Reshaping a minibinder against a bacterial cupin

The starting design was a 68-residue minibinder with helical and strand segments, and it had no reliably predicted seat on its target, a bacterial cupin type-2 domain-containing protein. Every structure and binding outcome described here came from computation, with nothing measured.

Target sequence: MCRPAEDDEFASRENVRILESWNTETDRELSIARARLGPGDATESHYLEGITERYLVIQGTGMVRIGTLPPAEVGPGDVVFIPAGVVQQITNTGSEDLVFYCICTPAFEEDRYSGVTRPSQDESSDP

Starting binder: QLSAAEKYEAIMEALDSSGLPGFLVIRHGRWSLYFEDKNGEVYEFESDSPITSEELEEILAAIAKAAQ

Predicted complex (target, then binder):
């Protein structure tokens, strides 16, 4: 049994808090991390090279943006399956913390992560 | 005989192999699949029930066509 300590939660990107639940050298087939976003916060738009990701939403309401596809609302119990190499972002659209597990196959490695700058809706609304 | 989960996995493997932008949302036996072909045309498949073998076959064929 593996029980991550809550005190190991850290800020990975601005306003995104991460708790690594399972990412070991002996199991490279899969990793599991819990992500937490406060109300109105969003992940950086990014893609994972060679890594397929799943979001399993535990709490709150979010909006996922995948590539150029229409955004989709997600809530507790939802699973979002995102292919490797596809640009992804999730925003907390609710009033409570958005909590979801990131499940990666193969296991997540930082050198596979690429941030991408996107025009935001806030930029279009701020002259 | 594929389980519902194995069918969803087959879809995601096909999308991953095709390189097409797309994603699958699964909501307690309901599901929605979105993907885009090379011309930017958006395809959507959804159901209020677990995926069937007929739906899987239709989806796999659509992904293959979108990727050509």

Each mutant was made from the parent, meaning the best design up to that point, and all mutations were in the binder.

1. We begin in the first strand, with phenylalanine 23 to glutamate and valine 25 to phenylalanine. The pair was predicted to weaken binding. One position traded a ring for a charge and the other gained a ring, but neither parent nor mutant docked convincingly, so contacts could not explain the result.

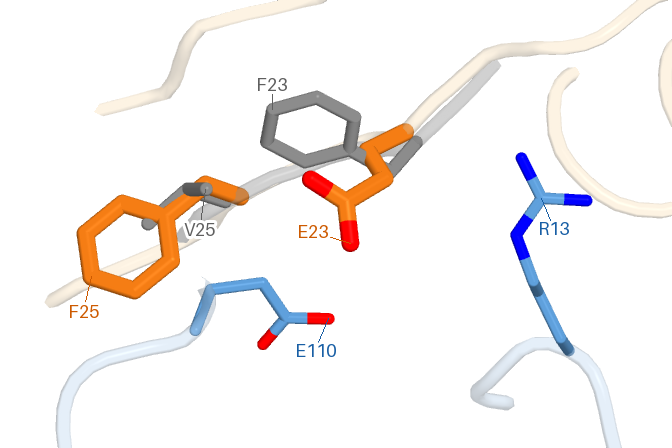
Phenylalanine 23 to glutamate and valine 25 to phenylalanine, with the parent laid onto the mutant's pose, old side chains in gray, new ones in orange, and target Arg13 and Glu110 in blue. Only one of the repeated predictions is pictured each time, with dashes for its possible hydrogen bonds; the discussion ignores those that don't recur across predictions.

2. Next came phenylalanine 23 to tyrosine, leucine 24 to asparagine and isoleucine 26 to arginine. Predicted binding weakened. All three made the first strand more polar, and the binder's placement stayed uncertain.

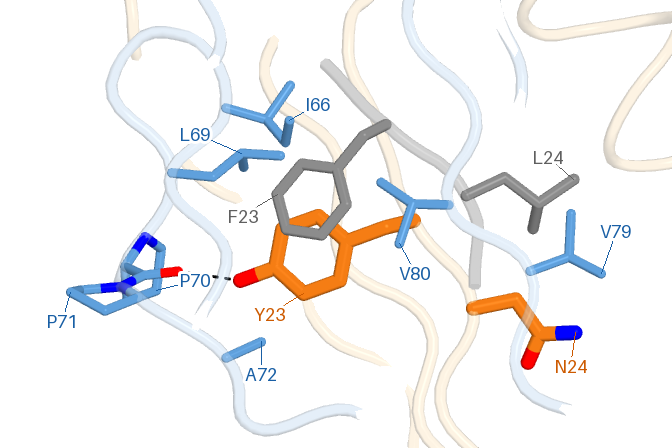
Phenylalanine 23 to tyrosine and leucine 24 to asparagine, with target Ile66, Leu69 and Val80.

3. Aspartate 16 to histidine, with glutamate 36 to glutamine, was also predicted to weaken binding. The first helix and second strand each lost a negative charge, though there was no trustworthy pose to show why that might matter.

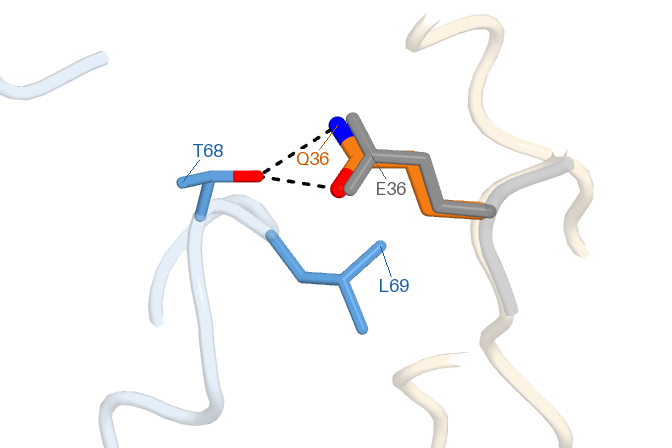
Glutamate 36 to glutamine, with target Thr68 and Leu69.

4. This mutant combined methionine 12 to glutamine, valine 25 to threonine and arginine 27 to leucine. The prediction was weaker binding. The first helix and first strand each gained a polar group, the strand lost a positive charge, and the docking remained unresolved.

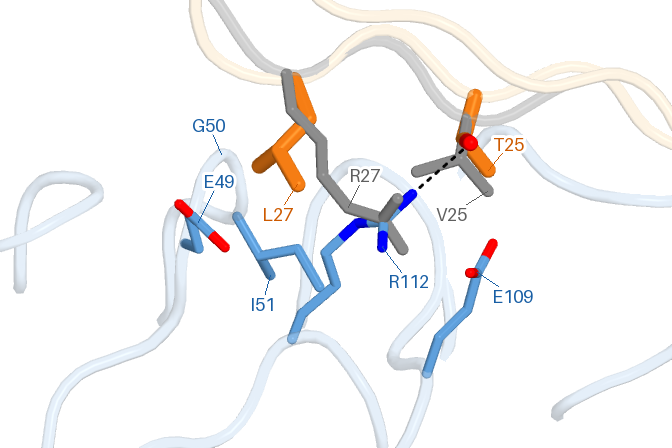
Arginine 27 to leucine and valine 25 to threonine, with the parent laid onto the mutant's pose by target Glu49, Ile51 and Glu109.

5. Leucine 20 to valine and isoleucine 26 to lysine were together predicted to weaken binding. One shortened a loop side chain and the other put a charge on the first strand, again without a dependable pose to interpret.

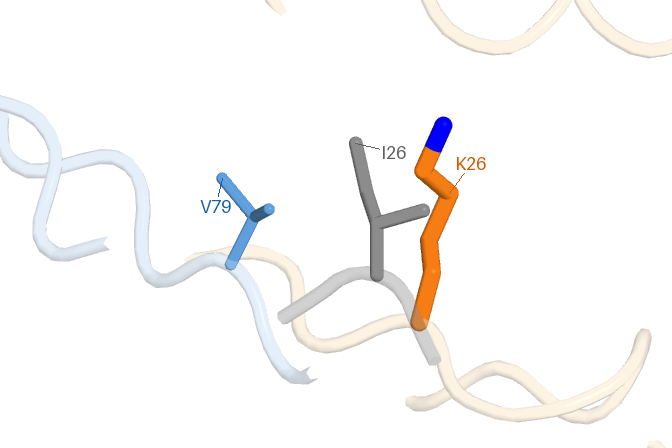
Isoleucine 26 to lysine, with target Val79.

6. With valine 25 to arginine and phenylalanine 35 to isoleucine, computed binding weakened as well. The first strand gained a charge and the second lost an aromatic ring. No clear docking emerged, and the starting design remained the parent.

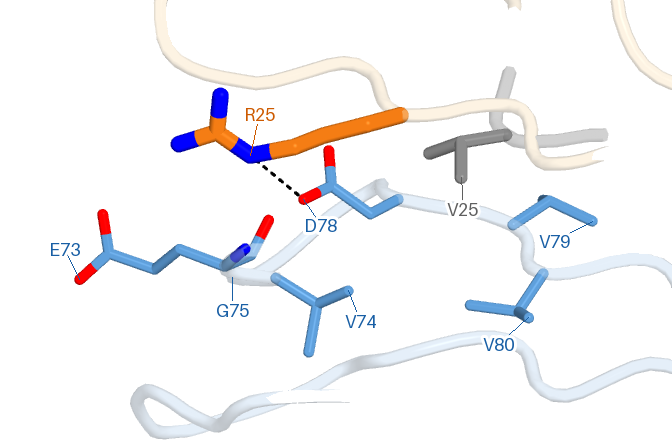
Valine 25 to arginine, with target Asp78, Val79 and Val80.

7. Now to the first helix, with methionine 12 to alanine and aspartate 16 to glutamate. These were predicted to strengthen binding greatly, and the mutant became the parent. A well-defined pose appeared, in which Ala12 lay against target Phe81, while Glu16 hydrogen-bonded to target Thr52 and rested on target Pro83. Plausibly the small alanine made room for the target's ring, and glutamate's extra methylene brought its carboxylate within reach of the hydroxyl. Since they arrived together, neither could take the credit alone.

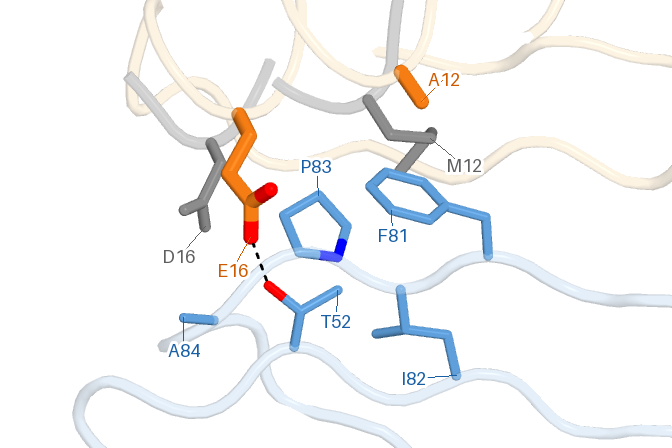
Aspartate 16 to glutamate and methionine 12 to alanine, with target Thr52, Phe81 and Pro83.

8. Leucine 24 to glutamate, paired with glutamate 36 to histidine, was predicted to weaken binding sharply. In the parent, Leu24 lay against target Phe81 and shared a backbone hydrogen bond with it, and Glu36 hydrogen-bonded to target Thr68. The mutant lost its defined pose. A charge beside the ring may have been costly, as may the change of partner for the threonine.

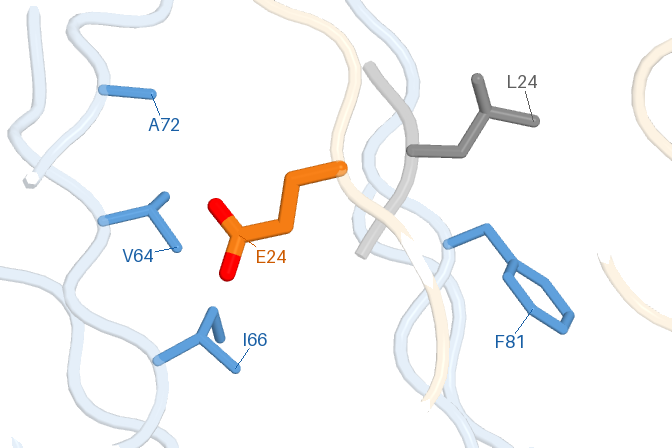
Leucine 24 to glutamate, laid onto the parent's pose, with target Ile66, Ala72 and Phe81.

9. Leucine 15 to alanine came with glycine 22 to proline and phenylalanine 35 to methionine. Predicted binding was far weaker, and the placement became unreliable. Leu15 had leaned on target Pro83, Gly22 had grazed the hydrophobic surface around target Phe81, and Phe35 had brushed target Leu69. Alanine offered less packing surface, and proline may have distorted the start of the first strand.

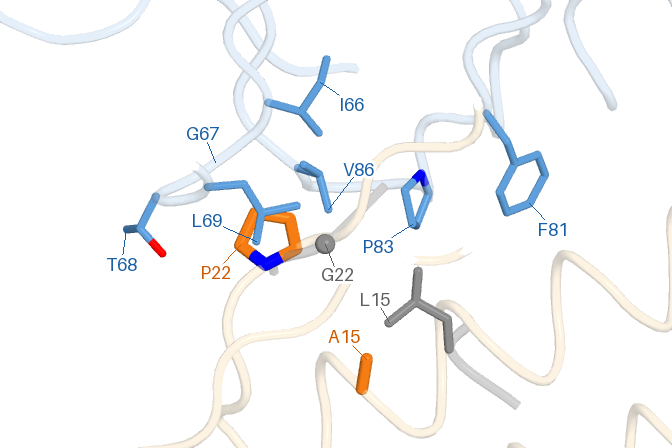
Glycine 22 to proline and leucine 15 to alanine, with target Leu69, Phe81 and Pro83.

10. Serine 17 to glutamate, histidine 28 to isoleucine and valine 42 to threonine were predicted to weaken binding severely. Ser17 had made no lasting contact, and His28 only skimmed target Gly77. Val42, on the third strand, had covered target Leu69 and Pro70, so a hydroxyl against that nonpolar loop was one possible reason the pose became uncertain.

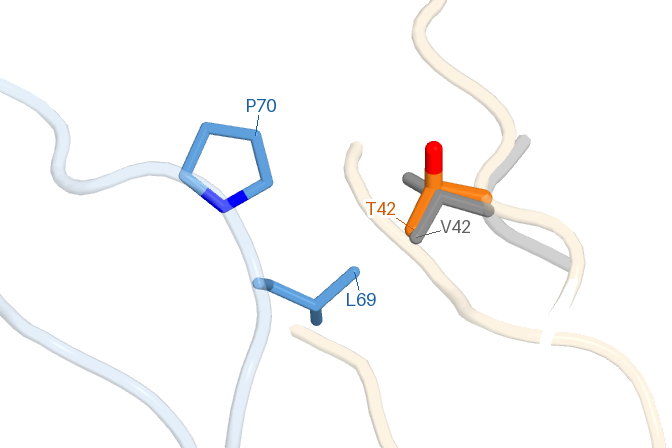
Valine 42 to threonine, with target Leu69 and Pro70.

11. Then came glycine 22 to alanine and valine 42 to isoleucine. Binding was predicted to strengthen substantially, and both were carried forward. Ala22 still touched the target only lightly, and Ile42 kept the same target partners, Leu69 and Pro70. In the binder's helix, Glu16 gained packing against target Phe81, while Leu15 left target Pro83. Each mutation added one carbon, perhaps steadying the strand or improving the fit, but the contacts did not fully explain so large a gain.

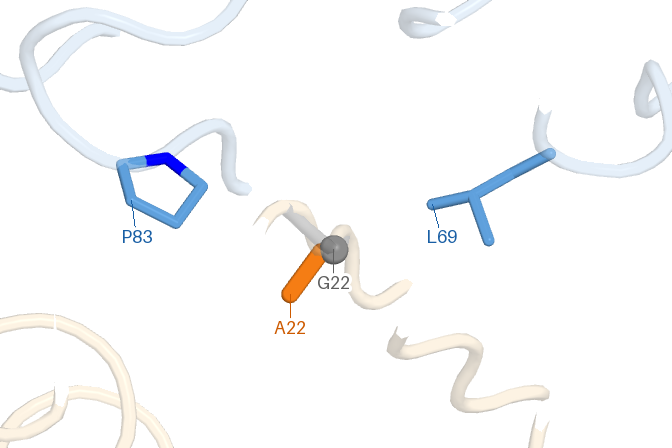
Glycine 22 to alanine, with target Leu69 and Pro83.

12. For leucine 20 to asparagine and phenylalanine 35 to tryptophan, the prediction was much weaker binding. Leu20 had only grazed target Val86, as Phe35 had target Leu69, yet the mutant had no settled pose. The added polarity or bulk may instead have disturbed the binder's own packing.

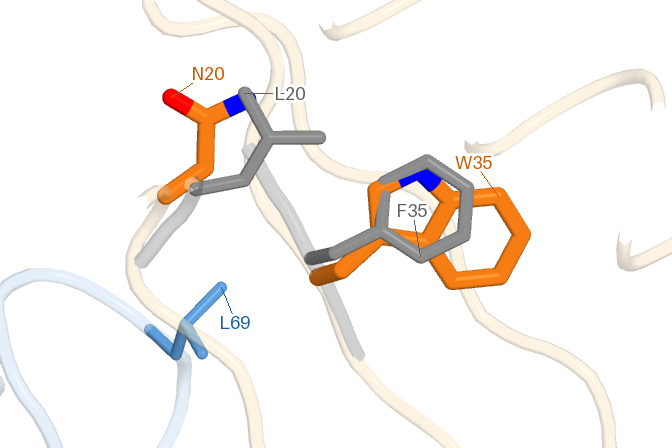
Leucine 20 to asparagine and phenylalanine 35 to tryptophan, with target Leu69.

13. Leucine 20 to histidine and arginine 27 to tyrosine were predicted to weaken binding greatly. Arg27 had lain along target Asp78, formed a salt bridge with it, and hydrogen-bonded to the backbone of target Glu73. Neutral tyrosine could not supply that charge pairing, though the loop mutation may also have contributed to the loss of a clear pose.

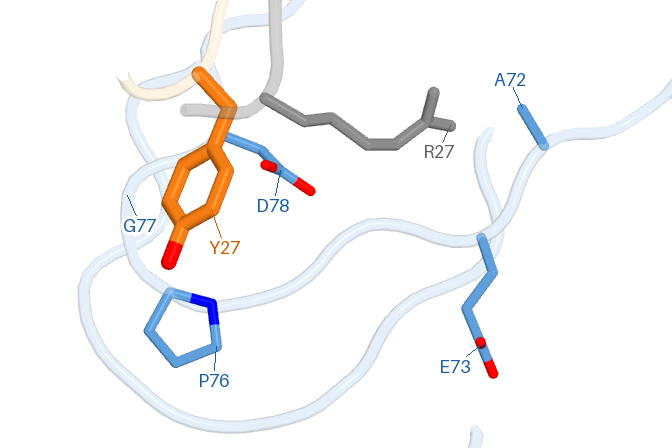
Arginine 27 to tyrosine, with target Glu73 and Asp78.

14. Phenylalanine 23 to valine was combined with arginine 27 to threonine. Computed binding weakened steeply, with no dependable docking. Phe23 had nestled among target Ile66, Leu69 and Ala72. Valine was probably too short to span that patch, and threonine lacked the charge to pair with target Asp78.

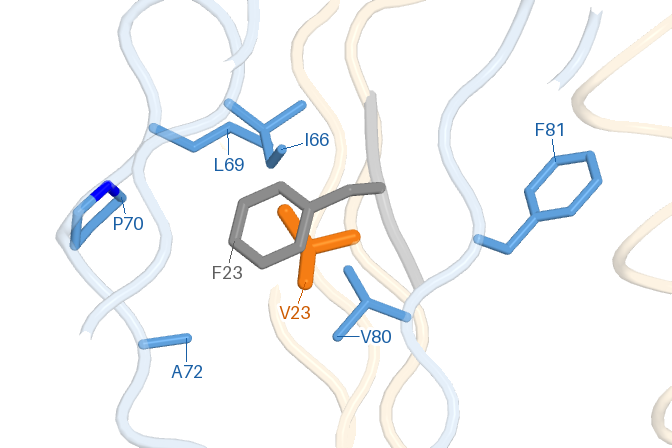
Phenylalanine 23 to valine, with target Ile66, Leu69 and Ala72.

15. Isoleucine 26 to histidine, again with arginine 27 to threonine, was predicted to weaken binding by a wide margin. Ile26 had shared a backbone hydrogen bond with target Val79. That bond needs no particular side chain, but isoleucine favors strand geometry, so histidine may have compounded the loss of the salt bridge. The mutant could not be placed reliably.

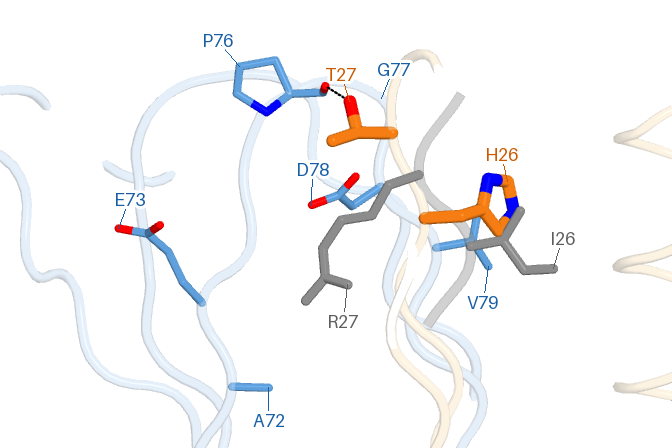
Arginine 27 to threonine and isoleucine 26 to histidine, with target Glu73, Asp78 and Val79.

16. Staying on that strand, we have alanine 22 to leucine, phenylalanine 23 to leucine and arginine 27 to glutamate. Binding was predicted to weaken drastically, and the pose became doubtful. Leu22 may have crowded the interface, Leu23 lacked the broad ring, and Glu27 would have brought a like charge toward target Asp78.

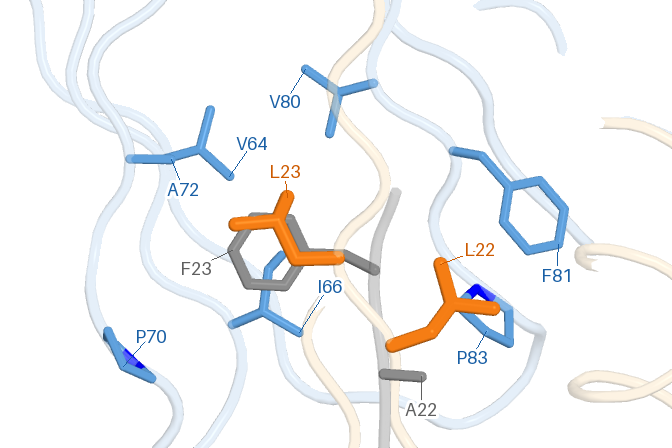
Phenylalanine 23 to leucine and alanine 22 to leucine, laid onto the parent's pose, with target Ile66, Ala72 and Pro83.

17. Alanine 22 to asparagine, with glutamate 36 to histidine, left predicted binding far weaker. No firm pose remained. Asparagine would have put a larger, polar group near target Leu69, Pro83 and Val86, while histidine replaced the carboxylate that had bonded to target Thr68.

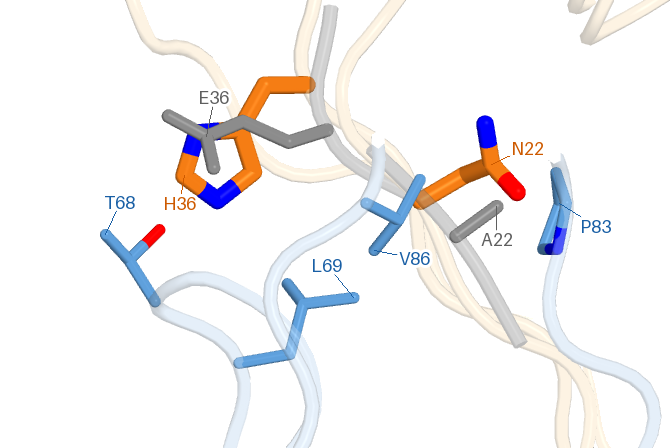
Alanine 22 to asparagine and glutamate 36 to histidine, with target Thr68, Leu69, Pro83 and Val86.

18. Serine 3 to threonine, histidine 28 to proline and arginine 30 to glycine were predicted to strengthen binding, and this mutant became the parent. Pro28, in the loop after the first strand, settled against target Gly77, which histidine had only skimmed. Binder positions 3 and 30 made no persistent contact before or after. Proline and glycine may also have suited the turn between strands, though their effects were not separated.

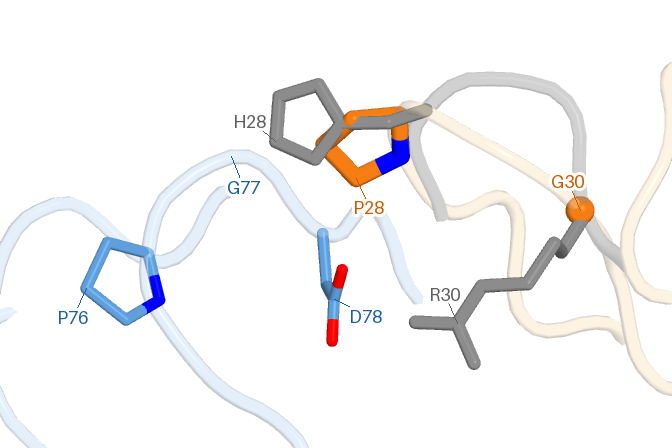
Histidine 28 to proline and arginine 30 to glycine, with target Pro76, Gly77 and Asp78.

19. Leucine 15 to methionine and glutamate 36 to asparagine were predicted to weaken binding greatly. Met15 reached target Pro83 while keeping leucine's contact with target Phe81. However, the shorter Asn36 lay against target Leu69 in place of the hydrogen bond to target Thr68. Elsewhere, binder Glu16 lost a hydrogen bond to the backbone of target Ala84, and binder Leu24 lost its packing against target Phe81. Those losses apparently outweighed the new contacts.

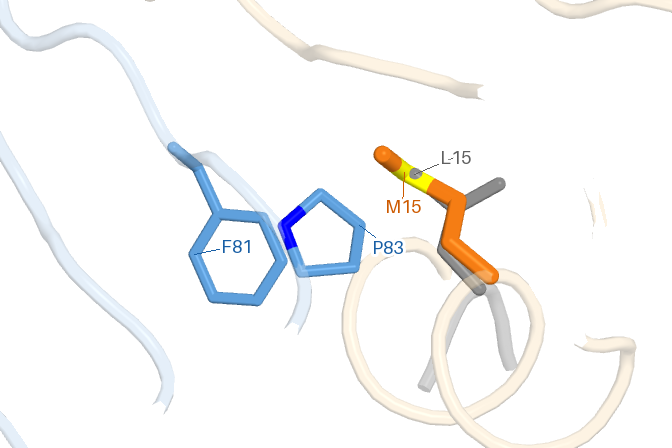
Leucine 15 to methionine, with target Phe81 and Pro83.

The best design overall was mutant 18, predicted to bind far more strongly than the start. It carried Ala12 and Glu16 from mutant 7, Ala22 and Ile42 from mutant 11, and its own Thr3, Pro28 and Gly30.

Final binder: QLTAAEKYEAIAEALESSGLPAFLVIRPGGWSLYFEDKNGEIYEFESDSPITSEELEEILAAIAKAAQ

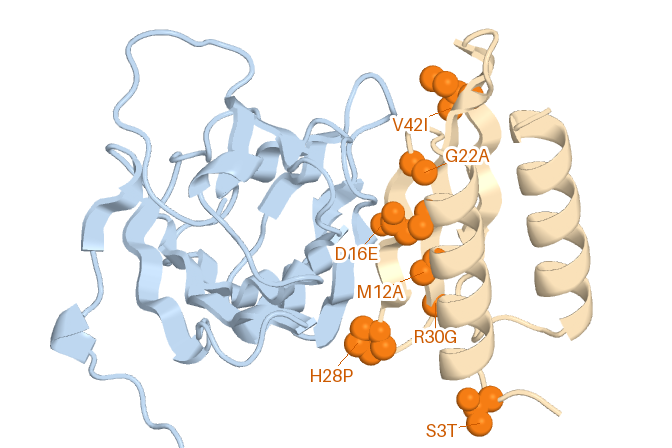
The whole final complex, with the target pale blue, the binder pale orange, and side chains that differ from the start as orange spheres.

So what did this target want? The predictions favored a binder strand paired through the backbones of Leu24 and Ile26 with target Phe81 and Val79. Hydrophobic side chains lined that strand: Phe23 against target Ile66, Leu69 and Ala72, Leu24 against target Phe81, and Val25 against target Asp78 and Val80. At its end, positively charged Arg27 met target Asp78, and Pro28 met target Gly77.

On the binder's helix, they favored small Ala12 and nonpolar Leu15 beside target Phe81, with Glu16 reaching target Thr52 and the Ala84 backbone. From the binder's other strands, Tyr34 and Ile42 covered target Leu69 and Pro70, and Glu36 hydrogen-bonded to target Thr68.

Because every mutant combined mutations, the cautions remained inferences. The predictions disfavored binders that replaced Arg27 or Glu36, gave up Phe23, put anything larger than alanine at position 22, or made positions 24, 26 or 42 polar. Mutants altering Leu20 or Phe35 also fared poorly, suggesting that a residue with little target contact was not necessarily free to change.